# Substitutions in an antibody Fv against a HEPN domain protein

The target is a HEPN domain-containing protein from Streptomycetaceae.

Target sequence: MSSFNEVANLRATEVQVLTEAKKTLGAVYLVGYVVECRLKHFLQLNGIPFPRSGREGHNLRGLWQSTGFTKPYGHPSLFIEHWDTELRYRIALPAGVDAEDLLQGGQQLAGWVATRIRQSGSRAGSRRRRQR

Starting Fv, with heavy (HC) and light (LC) chains each numbered sequentially: VH: QVQLKESGPGLVAPSQSLSITCTVSGFSLTSNDVHWVRQPPGKGLEWLGIIYVSGDKNYDSALMSRLSISKDNSKSQVFLKMNSLQSTDTAMYYCASEEFRSLKGMDYWGQGTLVTVSA VL: DVLMTQTPLSLPVSLGDQASISCRSSQIPDQNYGSSYLEWYLQKPGQSPKLLIYKISKRASGVPDRFSGSGSGTDFTLKISGVEAEDLGVYYCFQGYEEYLTFGGGTQLEIK

Folding the sequences together gives this model.
Amino acid sequence: MSSFNEVANLRATEVQVLTEAKKTLGAVYLVGYVVECRLKHFLQLNGIPFPRSGREGHNLRGLWQSTGFTKPYGHPSLFIEHWDTELRYRIALPAGVDAEDLLQGGQQLAGWVATRIRQSGSRAGSRRRRQR
Amino acid sequence: QVQLKESGPGLVAPSQSLSITCTVSGFSLTSNDVHWVRQPPGKGLEWLGIIYVSGDKNYDSALMSRLSISKDNSKSQVFLKMNSLQSTDTAMYYCASEEFRSLKGMDYWGQGTLVTVSA
Amino acid sequence: DVLMTQTPLSLPVSLGDQASISCRSSQIPDQNYGSSYLEWYLQKPGQSPKLLIYKISKRASGVPDRFSGSGSGTDFTLKISGVEAEDLGVYYCFQGYEEYLTFGGGTQLEIK
């Protein structure tokens, strides 16, 4: 089974392709899974239990709360509140919700979580380097 | 027409608690985030915290142990509570709204309410 | 924690001059996260602050086009072309970056 980190990185490359092709709603849908997998990878690295599948396994807000992260201001916050798996059945967002804003928020959030994952790995790597 | 109005206690003794109510009209607390900002007399603006449409909150890191923000969507009210007041907490206290979907900044402000912390 | 440093602290001008106000963030942007949310506010004596610029360079509704914002990374600038008497007051920058939301210290724009 592929690791959550490997899945997230592959989905991120697919998001880039959809973004370049101006398929913004499809990119918004997939970037939610980049965020989900990175949150799950962080939780797994830190030994925090989380739902792996089903409705709760795709609940970004629930996964976010499990990390204990403070909610980031701006487009990332907009993304957390509006993304769900129902996007796979939609051809449009509700009035007043801009797909480009959601895509920006999802990409920012995915990057933000990646930084937190690297910070966790950097602390672990620093310990190993020091003991060598 | 969008309006925010702060209502606070005016004068408060040191070590006591501050409670301020922001009453809003012309928009819903389900569509706008609300920031709290203060300004000590003769000094600059200080951001205190935000309550999001979701009910999530962020606080200034230096004040977060003493601050609490909450809201009642049905009453169109946002509440600021601050414990362990000191004279340095004397300030004009503002609430300000930001439309959640547009992220255009704090485009509507209340008139502010002065809180004086004095023995 | 993020500090927003505004310069100058006081900016005396003649009416009709161009004014330039600088705001510098202590936060170094993470390339994976992208740009911060940078805003400018004007507070006239005895009034609540008023939004001028949001998202670095976008003017709020009703703000004259003599106001322009620019910048990236850690360095941001508000310019006022042809200062008018109604522009006098204290200018504040405001940054939202991740969970950190912070005002700058303010710049007082005043007549020489």

All structures and outcomes are computed rather than measured, with each effect drawn from a comparison of predicted interfaces.

## Step 1: HC R101S

HC R101, in CDR-H3, hydrogen-bonds to the backbone of target A95 and rests against G96 and V97. Here's what R101S does to this binder: it sharply lowers predicted affinity. No reliable binding arrangement emerges, perhaps because serine lacks arginine's reach and charge. The starting design remains the current lead.

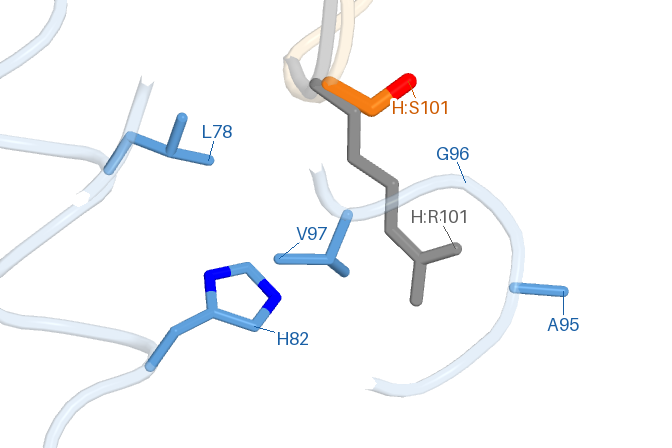
HC R101S overlaid on the earlier pose near target A95, G96 and V97, with the old side chain gray, the new one orange and target residues blue. In every panel, a dashed line is a polar contact in that particular model; the text follows the consensus of the predictions, so the two can differ.

## Step 2: HC Y52E and LC D30Y/Y37F

HC Y52 lies against target K71 and Y73. In CDR-L1, LC D30 hydrogen-bonds to target T115, while LC Y37 covers target Y73 through H75 and hydrogen-bonds to H75 and Q108. Summed up briefly, the prediction for this trio is much worse. The Fv cannot be placed with confidence. Losing an aromatic ring or the hydrogen bonds could matter, but the effects cannot be separated.

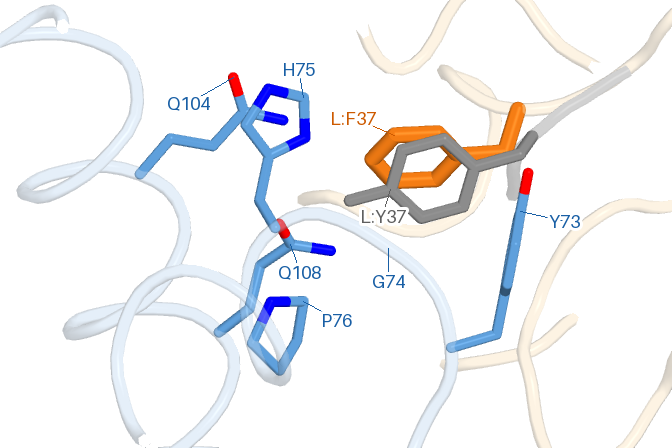
LC Y37F overlaid on the earlier pose near target Y73, G74, H75 and Q108.

## Step 3: LC L101I

LC L101, in CDR-L3, sits against target Y73. L101I greatly weakens predicted binding, leaving no dependable model of the complex. The two side chains are equal in size, so the trouble may be shape: isoleucine branches closer to the backbone.

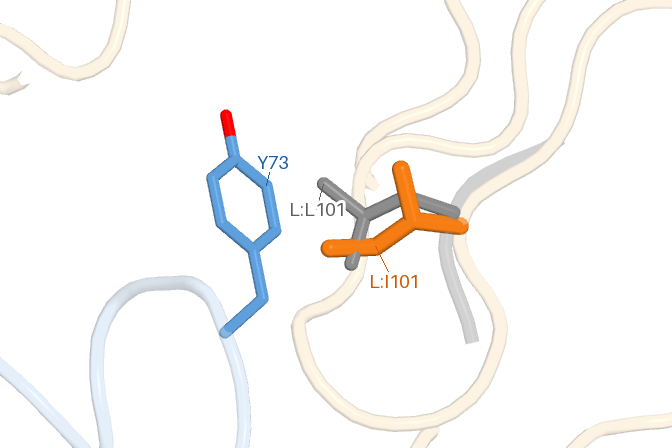
LC L101I overlaid on the earlier pose beside target Y73.

## Step 4: HC R101K

Lysine replaces the HC arginine that reaches target A95, G96 and V97. If R101K is applied, binding is expected to stay about flat. Lysine reproduces both the backbone hydrogen bond and the packing. Together with step 1, this suggests that a long, positive side chain is what counts. The current lead keeps arginine.

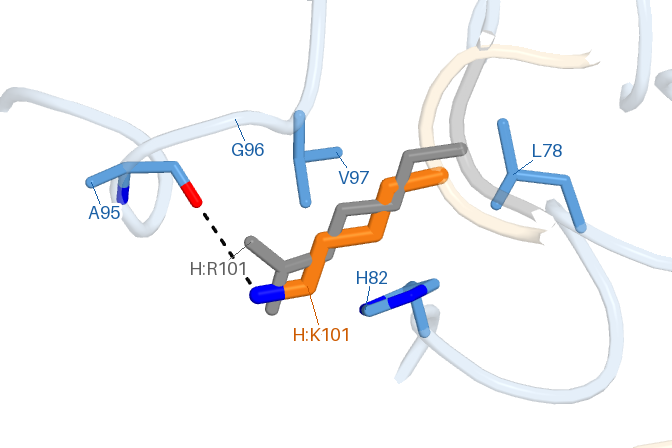
HC R101K beside target A95, G96 and V97.

## Step 5: LC E99I

LC E99, in CDR-L3, touches target T70 and forms a salt bridge with R116. The complex bearing E99I is predicted to be far looser than with the current lead, and its geometry is uncertain. Isoleucine cannot pair with a charge and may fit poorly in these polar surroundings.

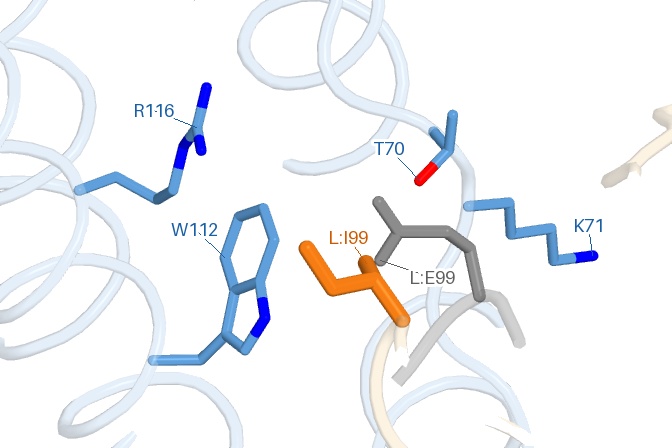
LC E99I with target T70, K71, W112 and R116.

## Step 6: HC I50V and LC Y37T/G96A

All three positions border target Y73: HC I50 and LC Y37 press against it, and LC G96 only grazes it. LC Y37 also hydrogen-bonds to target H75 and Q108. Here's what the combination does: it lowers predicted affinity steeply. With no trustworthy pose to inspect, disturbed packing around target Y73 is only a guess, and no single substitution can be blamed.

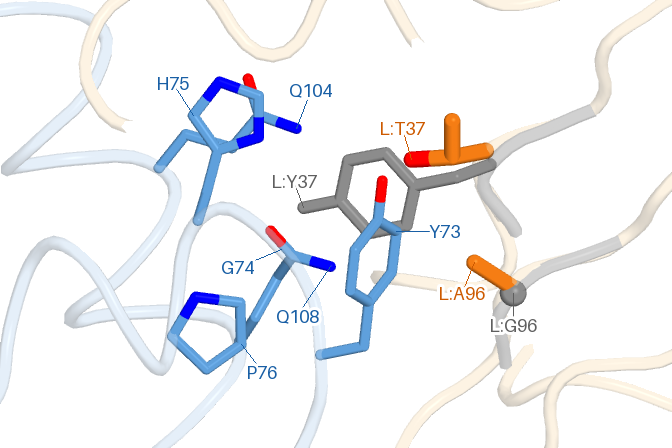
LC Y37T/G96A overlaid on the earlier pose near target Y73, H75 and Q108.

## Step 7: LC E98F

LC E98, in CDR-L3, leans on target W112, pairs with R116 and shares a backbone-to-backbone hydrogen bond with Y73. In a word, the prediction for E98F is better, and it becomes the current lead.

Phenylalanine keeps the backbone bond and nestles among target W64, P72, P76, Q108, L109 and W112. Filling this largely hydrophobic pocket probably outweighs the lost salt bridge. Elsewhere, HC H35 gains contact with target Y73, while HC S54 and LC D30 lose their hydrogen bonds to the target.

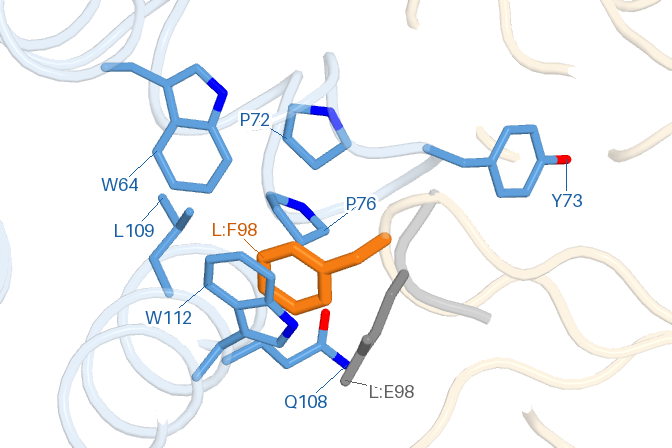
LC E98F among target W64, P72, P76, L109 and W112.

## Step 8: HC S54D

HC S54, in CDR-H2, now only brushes target K71. S54D strengthens predicted binding and is carried forward alongside LC E98F. Aspartate forms a salt bridge with that lysine, so the gain likely comes from turning a marginal contact into a charge pair.

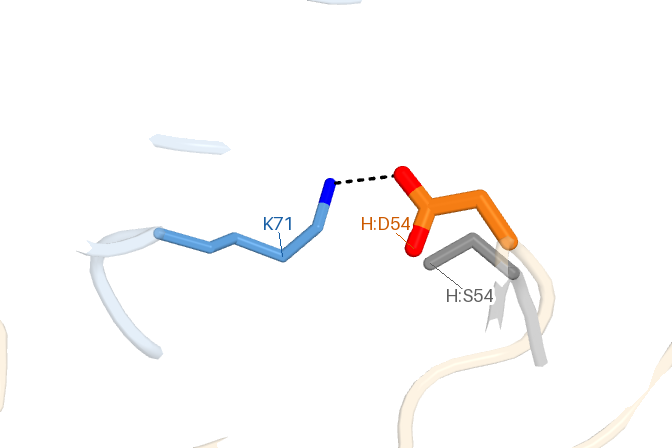
HC S54D beside target K71.

## Step 9: LC F98E

LC F98 occupies the pocket lined by target W64, P76 and W112. If F98E is applied, predicted binding goes down substantially. Glutamate recovers its salt bridge with target R116 but gives up most of the pocket contacts, and the Fv shifts on the target. This supports the inference from step 7 that burying the ring is worth more than the charge pair.

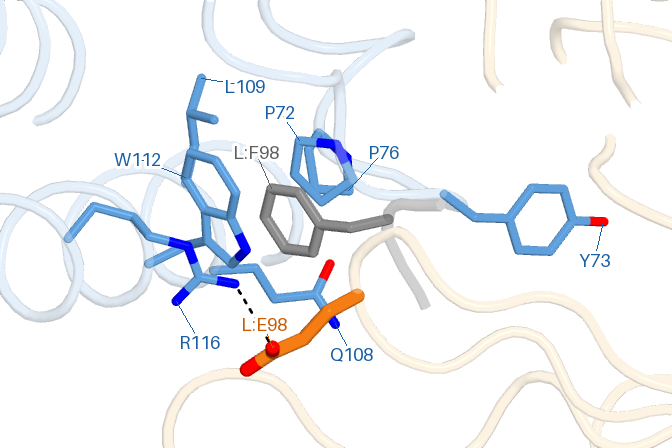
LC F98E with target P72, P76, W112 and R116.

## Step 10: HC D56I/L103V and LC D30N

HC D56 forms a salt bridge with target K71, HC L103 contacts target G74, H75 and D101, and LC D30 touches target T115. The complex bearing these substitutions is predicted to be looser than with the current lead.

HC I56 still touches target K71 but cannot pair with its charge. HC V103 trades target D101 for Y73, and LC N30 moves to target G111. HC H35 and HC I50 also lose contact with target Y73. Any of these changes could contribute.

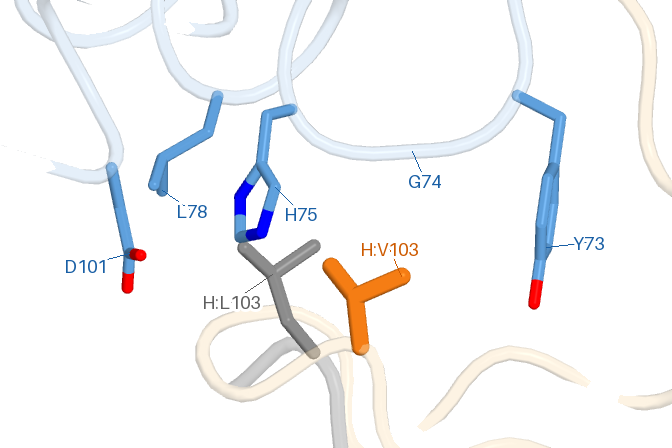
HC L103V near target Y73, G74, H75 and D101.

## Step 11: LC G96M

LC G96, in CDR-L3, makes only glancing contact with target Y73. G96M markedly weakens modelled binding. Methionine does reach the tyrosine, but HC H35 loses its contact there, and HC L103 parts from target D101. Added bulk may crowd an already fitted site.

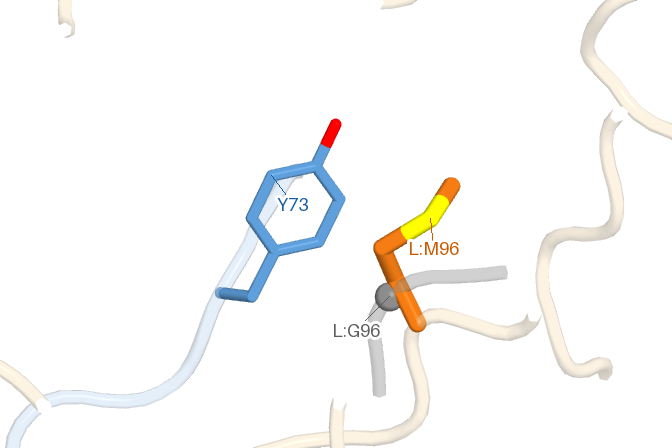
LC G96M beside target Y73.

## Step 12: HC D54E and LC Q31D/Y37T

HC D54 pairs with target K71, LC Q31 has no consistent partner, and LC Y37 by now contacts only target Y73. If these substitutions are applied, binding is expected to go up, and all three enter the current lead.

HC E54 keeps the salt bridge, although HC D56 loses its own. LC D31 gains contact with target Q107 and Q108, and LC T37 still meets target Y73. The added helix contacts may help, but no substitution is isolated. LC Y37T also appears in step 6, so the opposite outcomes presumably reflect its companions or the changed background.

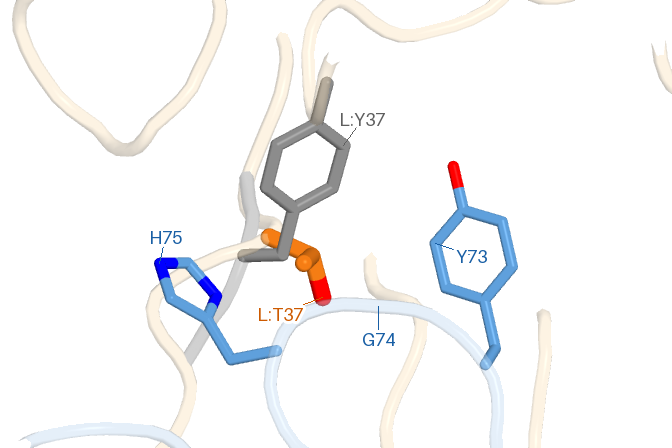
LC Y37T with target Y73, G74 and H75.

## Step 13: LC L101G

LC L101 still rests on target Y73. The complex bearing L101G is predicted to be much looser than with the current lead, and no convincing pose is found. Glycine removes the side chain and adds flexibility. Since isoleucine also fares badly, this site appears to need both leucine's bulk and its shape.

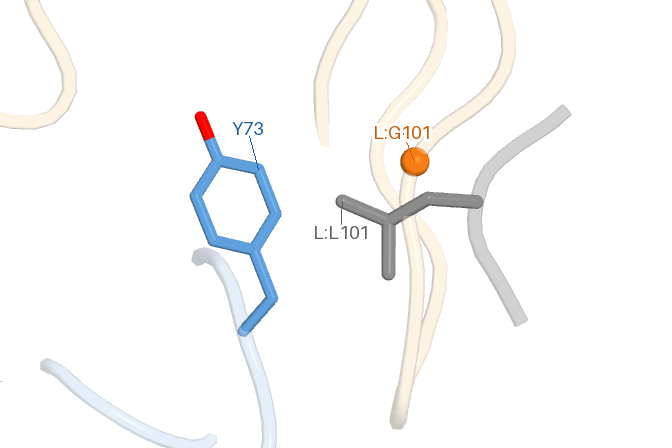
LC L101G overlaid on the earlier pose beside target Y73.

## Step 14: LC F98L

LC F98 contacts target W64, P72, P76, Q108, L109 and W112. Here's what F98L does to the binder: it cuts predicted affinity heavily. Leucine retains the backbone bond to target Y73, but its packing shrinks to P76 and W112. Hydrophobicity alone seems insufficient, and the pocket probably needs the larger, flat ring.

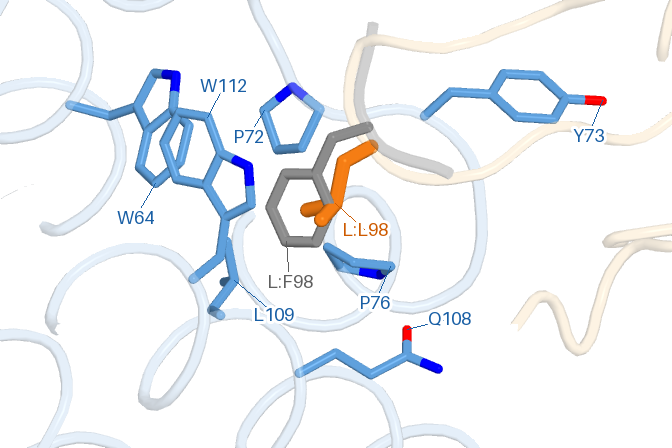
LC F98L among target W64, P72, P76, L109 and W112.

## The final design and what the target wants

The best design is the one from step 12, carrying HC S54E and LC Q31D/Y37T/E98F relative to the start. Its predicted binding is far better than the starting design's, and its interface is modelled with confidence.

Final Fv: VH: QVQLKESGPGLVAPSQSLSITCTVSGFSLTSNDVHWVRQPPGKGLEWLGIIYVEGDKNYDSALMSRLSISKDNSKSQVFLKMNSLQSTDTAMYYCASEEFRSLKGMDYWGQGTLVTVSA VL: DVLMTQTPLSLPVSLGDQASISCRSSQIPDDNYGSSTLEWYLQKPGQSPKLLIYKISKRASGVPDRFSGSGSGTDFTLKISGVEAEDLGVYYCFQGYFEYLTFGGGTQLEIK

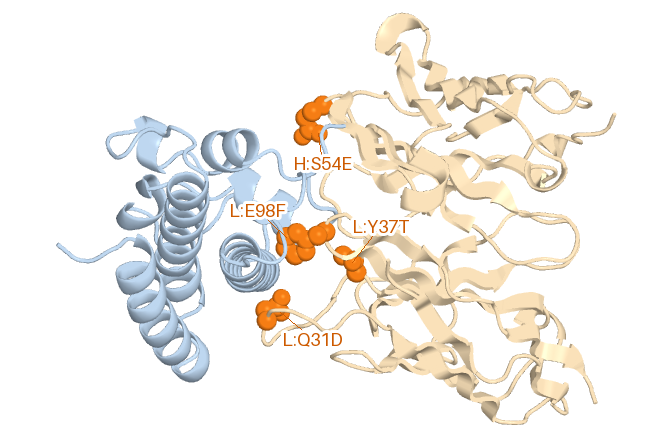
The whole final complex, with the target pale blue, the binder pale orange and side chains that differ from the start as orange spheres.

The predictions favor a binder that grips the target's T70 to G74 loop and fills the neighbouring pocket between W64, P76, L109 and W112. For that pocket, they prefer phenylalanine at LC 98 over glutamate or leucine. Target Y73 is held by HC H35, I50 and E98 together with LC T37 and L101, and seems to need a close fit, with leucine at LC 101 and the room left by glycine at LC 96.

Around this core, they favor an acidic residue at HC 54 facing target K71, and a long, positive one at HC 101, where arginine ends up paired with target E81. Glutamate is preferred to isoleucine at LC 99, though its salt bridge is absent from the final model. CDR-L1 adds polar side chains along the target helix from Q104 to T115.

The predictions argue against shortening HC 101 to serine, reshaping or removing the leucine at LC 101, adding bulk at LC 96, and trading the ring at LC 98 for a salt bridge.